Minibinder variants against Minor tail protein

The target is Minor tail protein: MTIAVNATKEALAAAYAGQATHASLHTGNPGTTGANEVSGGGYARKPLTWTPGASDGATAAAQVEFDVPAGTYTHVGLWSALTGGVFVDLYDIPTDIVMSVAGKIRVTPTYTQS

The starting minibinder is: STLAEKMAEIKEAAANLNEALSQVTNIEAKAALFEAFQKQVAKILADVDLGNIEPVMTITEEPDGDGDDDRRRFRIRFFLKIGDFELDTEFFFN

Predicted complex (target, then binder):
């Protein structure tokens, strides 16, 4: 089932963005609890600033940049807080990102309510 | 081999990856090709001093096309700086 009314899609996308205030990186599937979050190496969750798209139920966050240790990164997580908080959602990175040494990963989270 | 030669090898590997990506449409196959490239880079750099490596990976989802294109569209910008040498290239996952 998809929502027929664009204004309703925009309102729901805004509610999603209001909950998903911070992004995280994960070395494995976060599941429904936010498991496998990166630790150490200067890593911290990054605050998100969401901007609604045109009347299409879409929203996008400004790019964020993580400092990461060496490792393999598979997912982005979304949270309601810098630390702790509610795990809101996840998405799979289209290909695993292998960092042979410490470095930086940049992502631009998006959401579309359908 | 010298650092200049290692960077030239990585640049050639990146060009080969771009050619290979153009020949497949399956996202899992594209991901496997990119993984192989990342392993090749790690091997080339295995004996390089870690203090000189500044890798940056940027993952960008491309904007949605019209409603009749089901393929995920991503690009990955691969930036690698080692001392005075830089490699800055993009891979398209169309």
């Amino acid at each position: 089932m998809t929502i027929a009314v664009n204004a309703t899609k925009e309102a729901l996308a805004a509610a999603y963005a209001g909950q998903a205030t911070h992004a995280s990186l994960h070395t494995g599937n976060p599941g429904t609890t936010g498991a496998n979050e990166v630790s150490g190496g200067g890593y911290a969750r990054k605050p998100l600033t969401w901007t609604p798209g045109a009347s299409d139920g879409a929203t996008a966050a400004a790019q964020v940049e993580f400092d990461v240790p060496a490792g393999t990164y598979t997912h982005v997580g979304l949270w309601s807080a810098l630390t702790g908080g509610v795990f809101v959602d996840l998405y799979d990175i289209p290909t695993d990102i292998v960092m042979s040494v410490a470095g930086k990963i940049r992502v631009t989270p998006t959401y579309t309510q359908s | 081999s010298t650092l200049a030669e290692k960077m030239a090898e990585i640049k050639e590997a990146a060009a080969n990856l771009n050619e290979a990506l153009s020949q497949v449409t399956n996202i899992e196959a594209k991901a496997a090709l990119f993984e192989a490239f990342q392993k090749q880079v790690a091997k080339i750099l295995a004996d390089v001093d870690l203090g000189n490596i500044e890798p940056v990976m940027t993952i960008t989802e491309e904007p949605d096309g019209d409603g009749d294109d089901d393929r995920r569209r991503f690009r990955i910008r691969f930036f690698l700086k080692i001392g005075d040498f830089e490699l800055d290239t993009e891979f398209f996952f169309n």

All structures and effects on binding described here are computed predictions, not laboratory measurements.

Step 1 makes the mutations Q38E and T58W in the starting binder, and predicted binding is far weaker. Beforehand, Q38 in the binder's second helix hydrogen-bonds to the backbone of target D96 and V98 and rests against V98, while T58 in its first strand lies against target R106. The variant cannot be placed on the target with confidence. Glutamate lacks glutamine's amide donor and tryptophan is much larger than threonine, so either could be responsible. The start remains the running best.

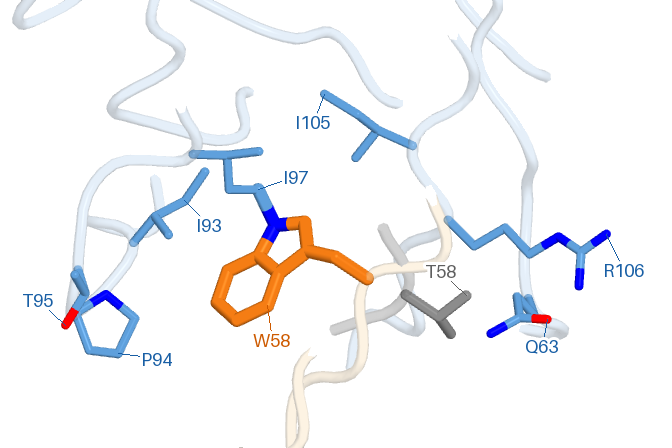
Binder mutation T58W near target I105 and R106, with the old side chain in gray, the new one in orange and target residues in blue. These views use one predicted model apiece and draw its polar contacts as dashes; a bond that most other predictions lack is treated as absent in the text.

Step 2 pairs Q38Y with A42R. Predicted binding is much weaker, and both are dropped. Tyrosine replaces the hydrogen-bonding amide with a bulky ring, and one helical turn away a long, charged arginine replaces an alanine that only grazes target S100. Crowding is plausible, but there is no reliable bound structure to confirm it.

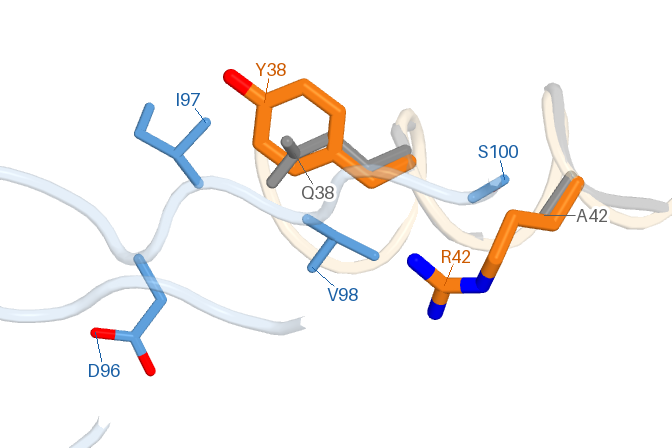
Q38Y and A42R laid onto the earlier design's pose, beside target D96, V98 and S100.

In step 3, I59L and R72K give far weaker predicted binding and are discarded. Binder I59, in the first strand, touches target I93 and I97 and forms a backbone hydrogen bond with target R106. Binder R72 sits in a loop with no lasting target contact. The variant's placement is uncertain. Leucine lacks the beta branching that suits a strand, which makes it a reasonable suspect, although the loop mutation cannot be cleared.

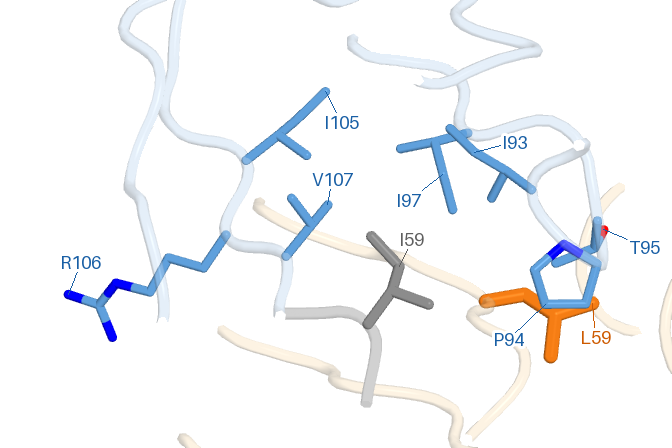
I59L superimposed on the earlier design's pose, with target I93, I97 and R106.

Step 4 tries Q38I with F93Y, and predicted binding again comes out much weaker. Isoleucine cannot make the side-chain hydrogen bonds of binder Q38, and it is less comfortable in a helix. F93, in the binder's third strand, leans on target T95, and tyrosine adds a hydroxyl to that ring. No dependable complex emerges to show which matters more, and neither is kept.

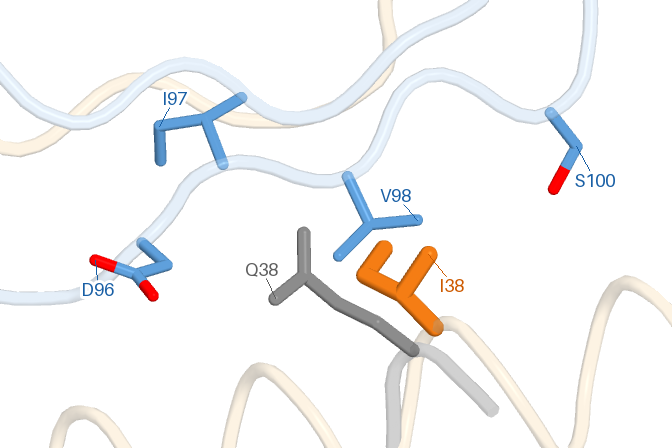
Q38I laid onto the earlier design's pose, next to target D96, I97 and V98.

R72H and F93Q make up step 5, for which predicted binding is far weaker. Glutamine removes the aromatic surface that binder F93 offers target T95, whereas histidine alters a loop position with no persistent contact. Loss of the ring could disturb the interface or the binder's own packing, but the variant has no trustworthy placement in which to check. The start is still the running best.

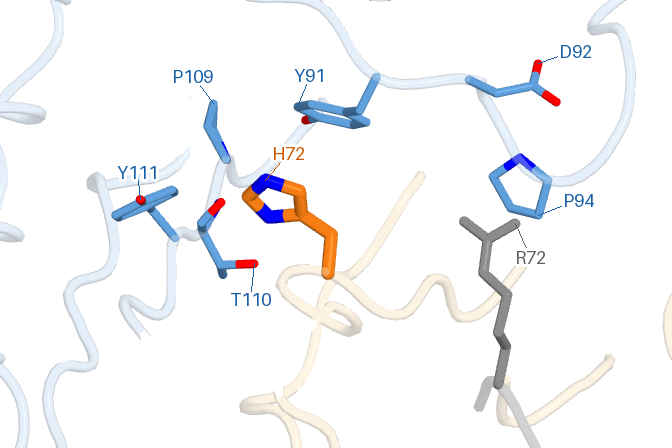
R72H overlaid on the earlier design's pose, with target Y91, D92, P94 and T110.

Step 6 introduces A31I and M57I, and predicted binding is stronger. In the binder's second helix, I31 still touches target T95, though the backbone hydrogen bond made by A31 is gone. In the first strand, I57 keeps methionine's contacts with target I97 and M99 and its backbone pairing with target K104 and R106. Binder F74 now reaches target T95 as well. A beta-branched residue may steady the pairing strand, and I31 offers more nonpolar surface, but their contributions cannot be separated. Both enter the running best.

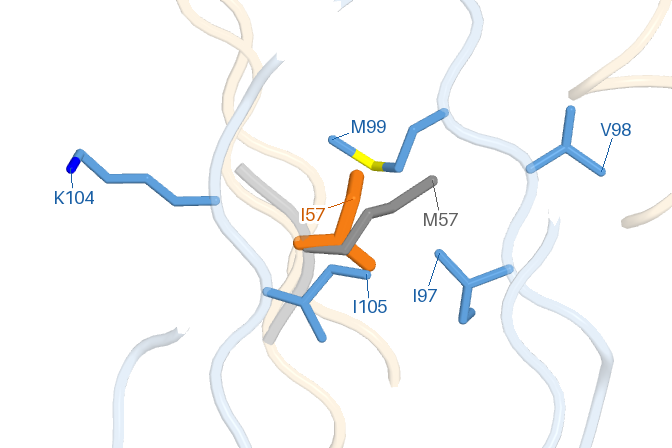
M57I among target I97, M99, K104 and I105.

With A42P and F74L in step 7, predicted binding becomes much weaker. F74, in the binder's second strand, covers target P94 and T95, whereas leucine holds no steady contact. Binder P42 sits more closely against target S100 than alanine does, but binder I53 loses its contact with target V101. Proline may distort the helix, and leucine may be too small to stand in for the ring. The running best is unchanged.

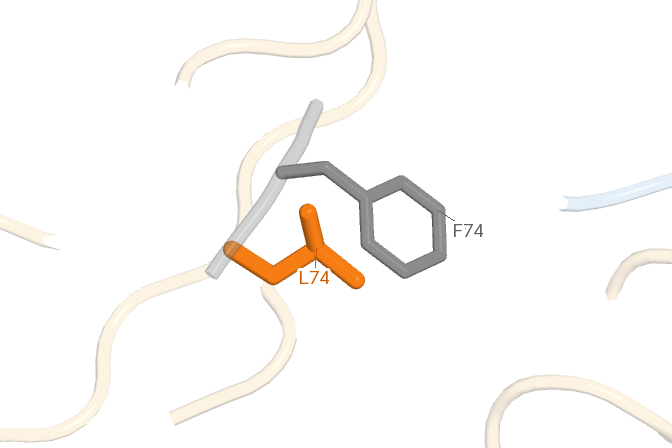
F74L with the old binder laid onto the new pose, and no target residue near enough to be drawn.

Step 8 combines P55Q and R72W, giving stronger predicted binding. P55, in the binder's first strand, nestles against target M99, V101, A102 and G103. Glutamine keeps the M99 contact and the backbone pairing with target K104, and trades the rest for hydrogen bonds to the backbone of target V98 and S100. Binder E35 gains a hydrogen bond to target T95, while binder F74 loses touch with that residue. W72, like the arginine before it, has no steady target contact, so direct contacts cannot explain any share it has. Both mutations are carried forward.

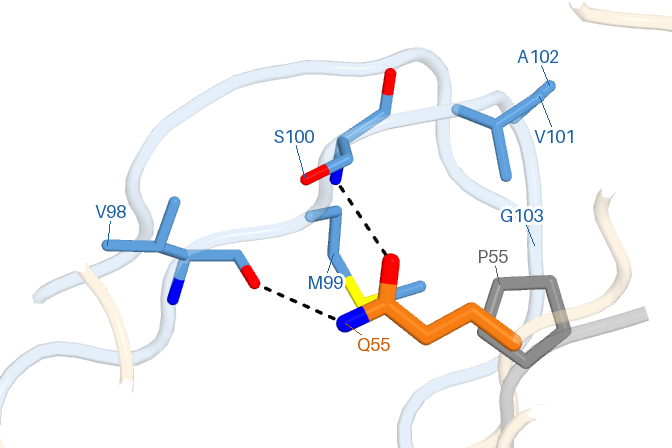
P55Q beside the target segment from V98 to G103.

Step 9 makes Q38M and Q55I, with predicted binding about the same. Binder M38 gives up the hydrogen bonds to target D96 and V98 and only brushes V98. Binder I55 also loses its side-chain hydrogen bonds, but still touches target M99 and pairs with target K104. These polar contacts therefore seem dispensable here, unless the two mutations offset each other. Methionine may be tolerated at position 38 because, like glutamine, it is neutral, slender and flexible. Neither mutation is adopted.

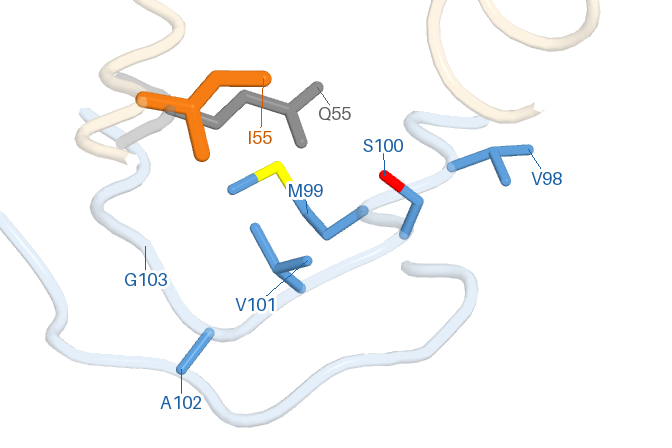
Q55I with target V98, M99, S100 and V101.

Step 10 changes two neighbours in the binder's second helix, F34E and E35H. The result is weaker predicted binding. F34 rests on target T95, and glutamate loses that contact. H35 exchanges a hydrogen bond to target T95 for contact with target V98, and removes a negative charge near target D96. Binder Q38 loses its hydrogen bonds to the target backbone, though new bonds appear elsewhere, including one from binder E61 to target Y91. Losing the ring may outweigh these gains, and the pair is set aside.

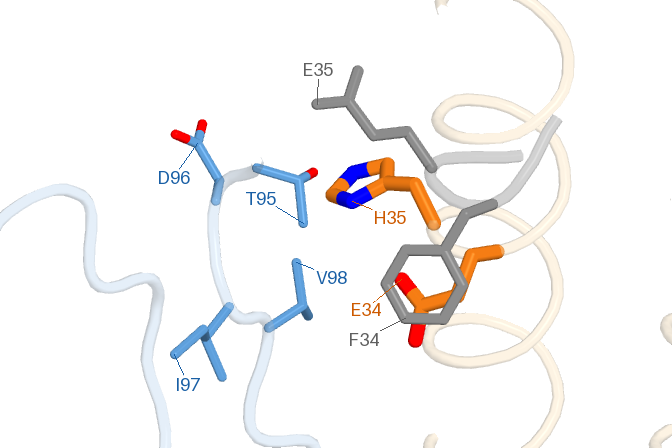
F34E and E35H alongside target T95, D96, I97 and V98.

In step 11, I59V and I76V leave predicted binding essentially unchanged. Binder V59 preserves isoleucine's contacts with target I93, P94 and I97 and its backbone bond to target R106. In the binder's second strand, I76 only skims target T95 and I97, and valine skims T95 alone. Set beside the leucine of step 3, this suggests that branching matters more than size at position 59, though neither mutation is tested alone. The running best keeps both isoleucines.

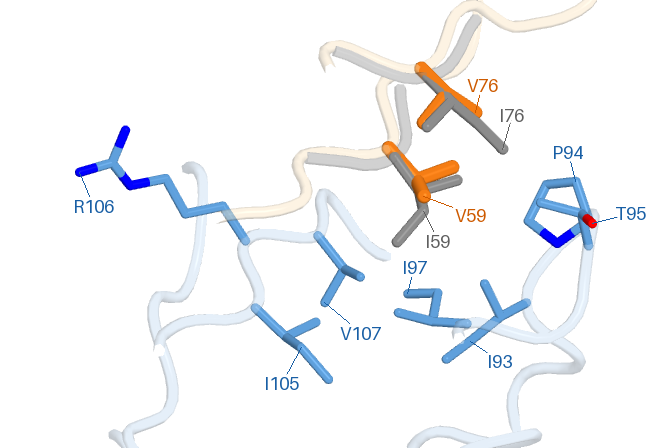
I59V and I76V near target I93, P94, T95 and I97.

Step 12 applies L50P and Q55P, and predicted binding grows stronger. Binder P50, in a loop, touches target V101 as leucine does. Restoring P55 replaces glutamine's side-chain hydrogen bonds with the earlier broad contact across target M99, V101, A102 and G103. Binder F74 regains target T95, and binder E35 loses its hydrogen bond there. The prolines may stiffen the binder around this target loop. Since opposite swaps at position 55 each accompany a gain, neither residue can be declared the better one. This variant becomes the running best.

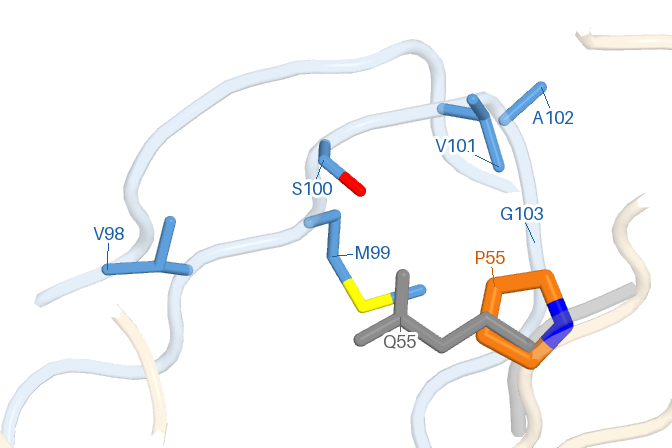
Q55P next to target M99, V101, A102 and G103.

E35D and E61K, in step 13, make little difference to predicted binding. The shorter D35 in the binder's helix no longer places its charge close to target D96. In the binder's first strand, E61 lies against target P94, whereas lysine makes only glancing contact with target Y91 and T110. Nearby packing rearranges, with binder F74 leaving target T95 and picking up D92 and I93. Gains and losses may cancel, and the mutations are not retained.

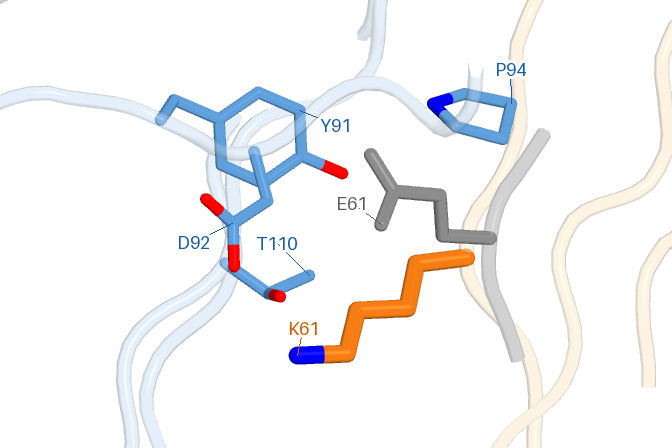
E61K with target Y91, D92, P94 and T110.

Step 14 tests I53V and P63D, and predicted binding stays roughly level. In the binder's first strand, valine maintains isoleucine's contact with target V101, so the extra carbon appears to matter little. The binder's loop residue P63 has no regular partner on the target, and aspartate just reaches target T112. The running best stays as it is.

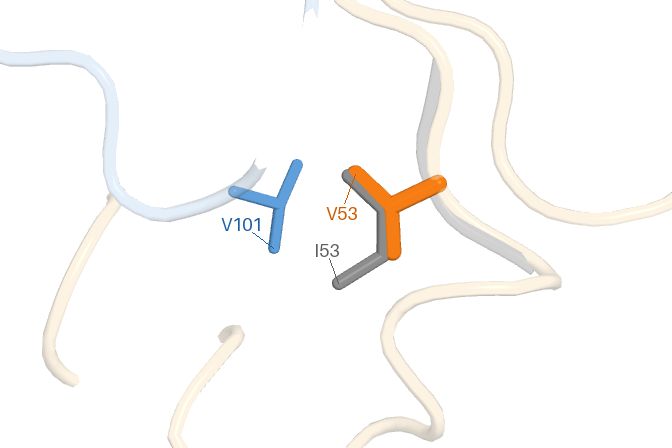
I53V beside target V101.

For step 15 the mutations are P50A and F74R, and predicted binding is far weaker. Alanine removes the binder proline that meets target V101, and arginine puts a flexible, charged side chain where a phenyl ring lies over target P94 and T95. The new contacts are unknown because the complex cannot be modelled reliably. Together with step 7, this points toward a need for the ring at position 74, although a second mutation clouds both cases. Neither is taken up.

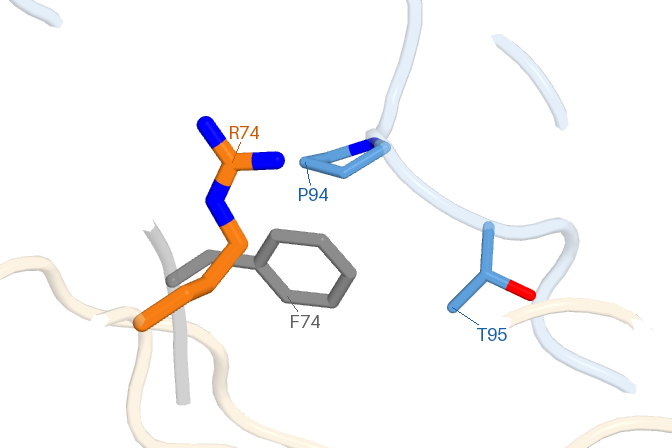
F74R laid onto the earlier design's pose, with target P94 and T95.

Step 16 joins F34T to V56A, yielding much weaker predicted binding. Binder T34 retains only a faint contact with target T95, which phenylalanine covers. In the binder's first strand, V56 lies against target K104 and R106, and alanine scarcely reaches them. Binder F74 also loses target T95. New hydrogen bonds from binder E35 and T58, to target D96 and R106 respectively, apparently do not make up for the lost packing. Both mutations are rejected.

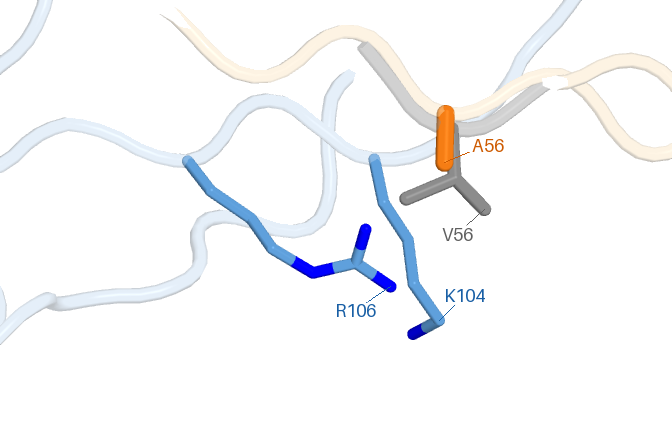
V56A facing target K104 and R106.

The best design overall comes from step 12. It carries A31I, L50P, M57I and R72W, its interface is modelled with confidence, and its predicted binding is far stronger than that of the start.

Its sequence is: STLAEKMAEIKEAAANLNEALSQVTNIEAKIALFEAFQKQVAKILADVDPGNIEPVITITEEPDGDGDDDRWRFRIRFFLKIGDFELDTEFFFN

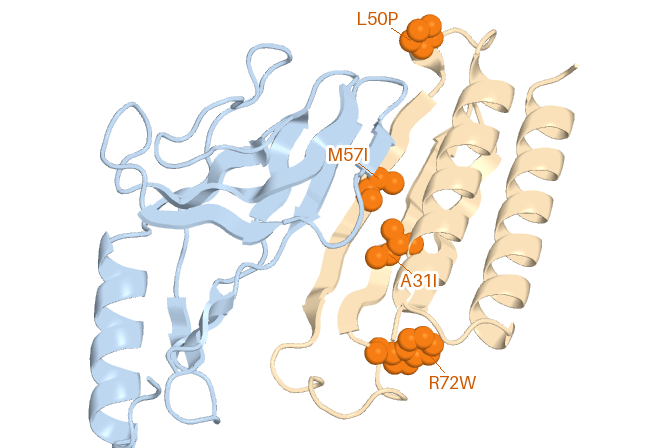
The final complex, with the target in pale blue, the binder in pale orange and side chains that differ from the start as orange spheres.

The predictions favor a binder strand whose backbone pairs with target K104 and R106 through positions 55, 57 and 59. Beta-branched, nonpolar side chains suit it: valine at 56 against target K104 and R106, isoleucine at 57 against target I97 and M99, and isoleucine or valine at 59 against target P94 and I97. Around target V101, the favored binder has proline at 50 and isoleucine or valine at 53, while position 55 accepts proline, glutamine or isoleucine.

At target P94 and T95, the predictions favor nonpolar cover from binder I31, F34 and F74. Binder position 38, beside target V98, appears to want a neutral, flexible side chain such as glutamine or methionine. Tryptophan at 72 accompanies a gain without an evident contact. Because every step changes two residues, these preferences are inferences. On that evidence, the predictions argue against removing the binder's rings at 34, 74 or 93, shrinking V56, or placing leucine at 59, proline or arginine at 42, or a charged, aromatic or beta-branched residue at 38.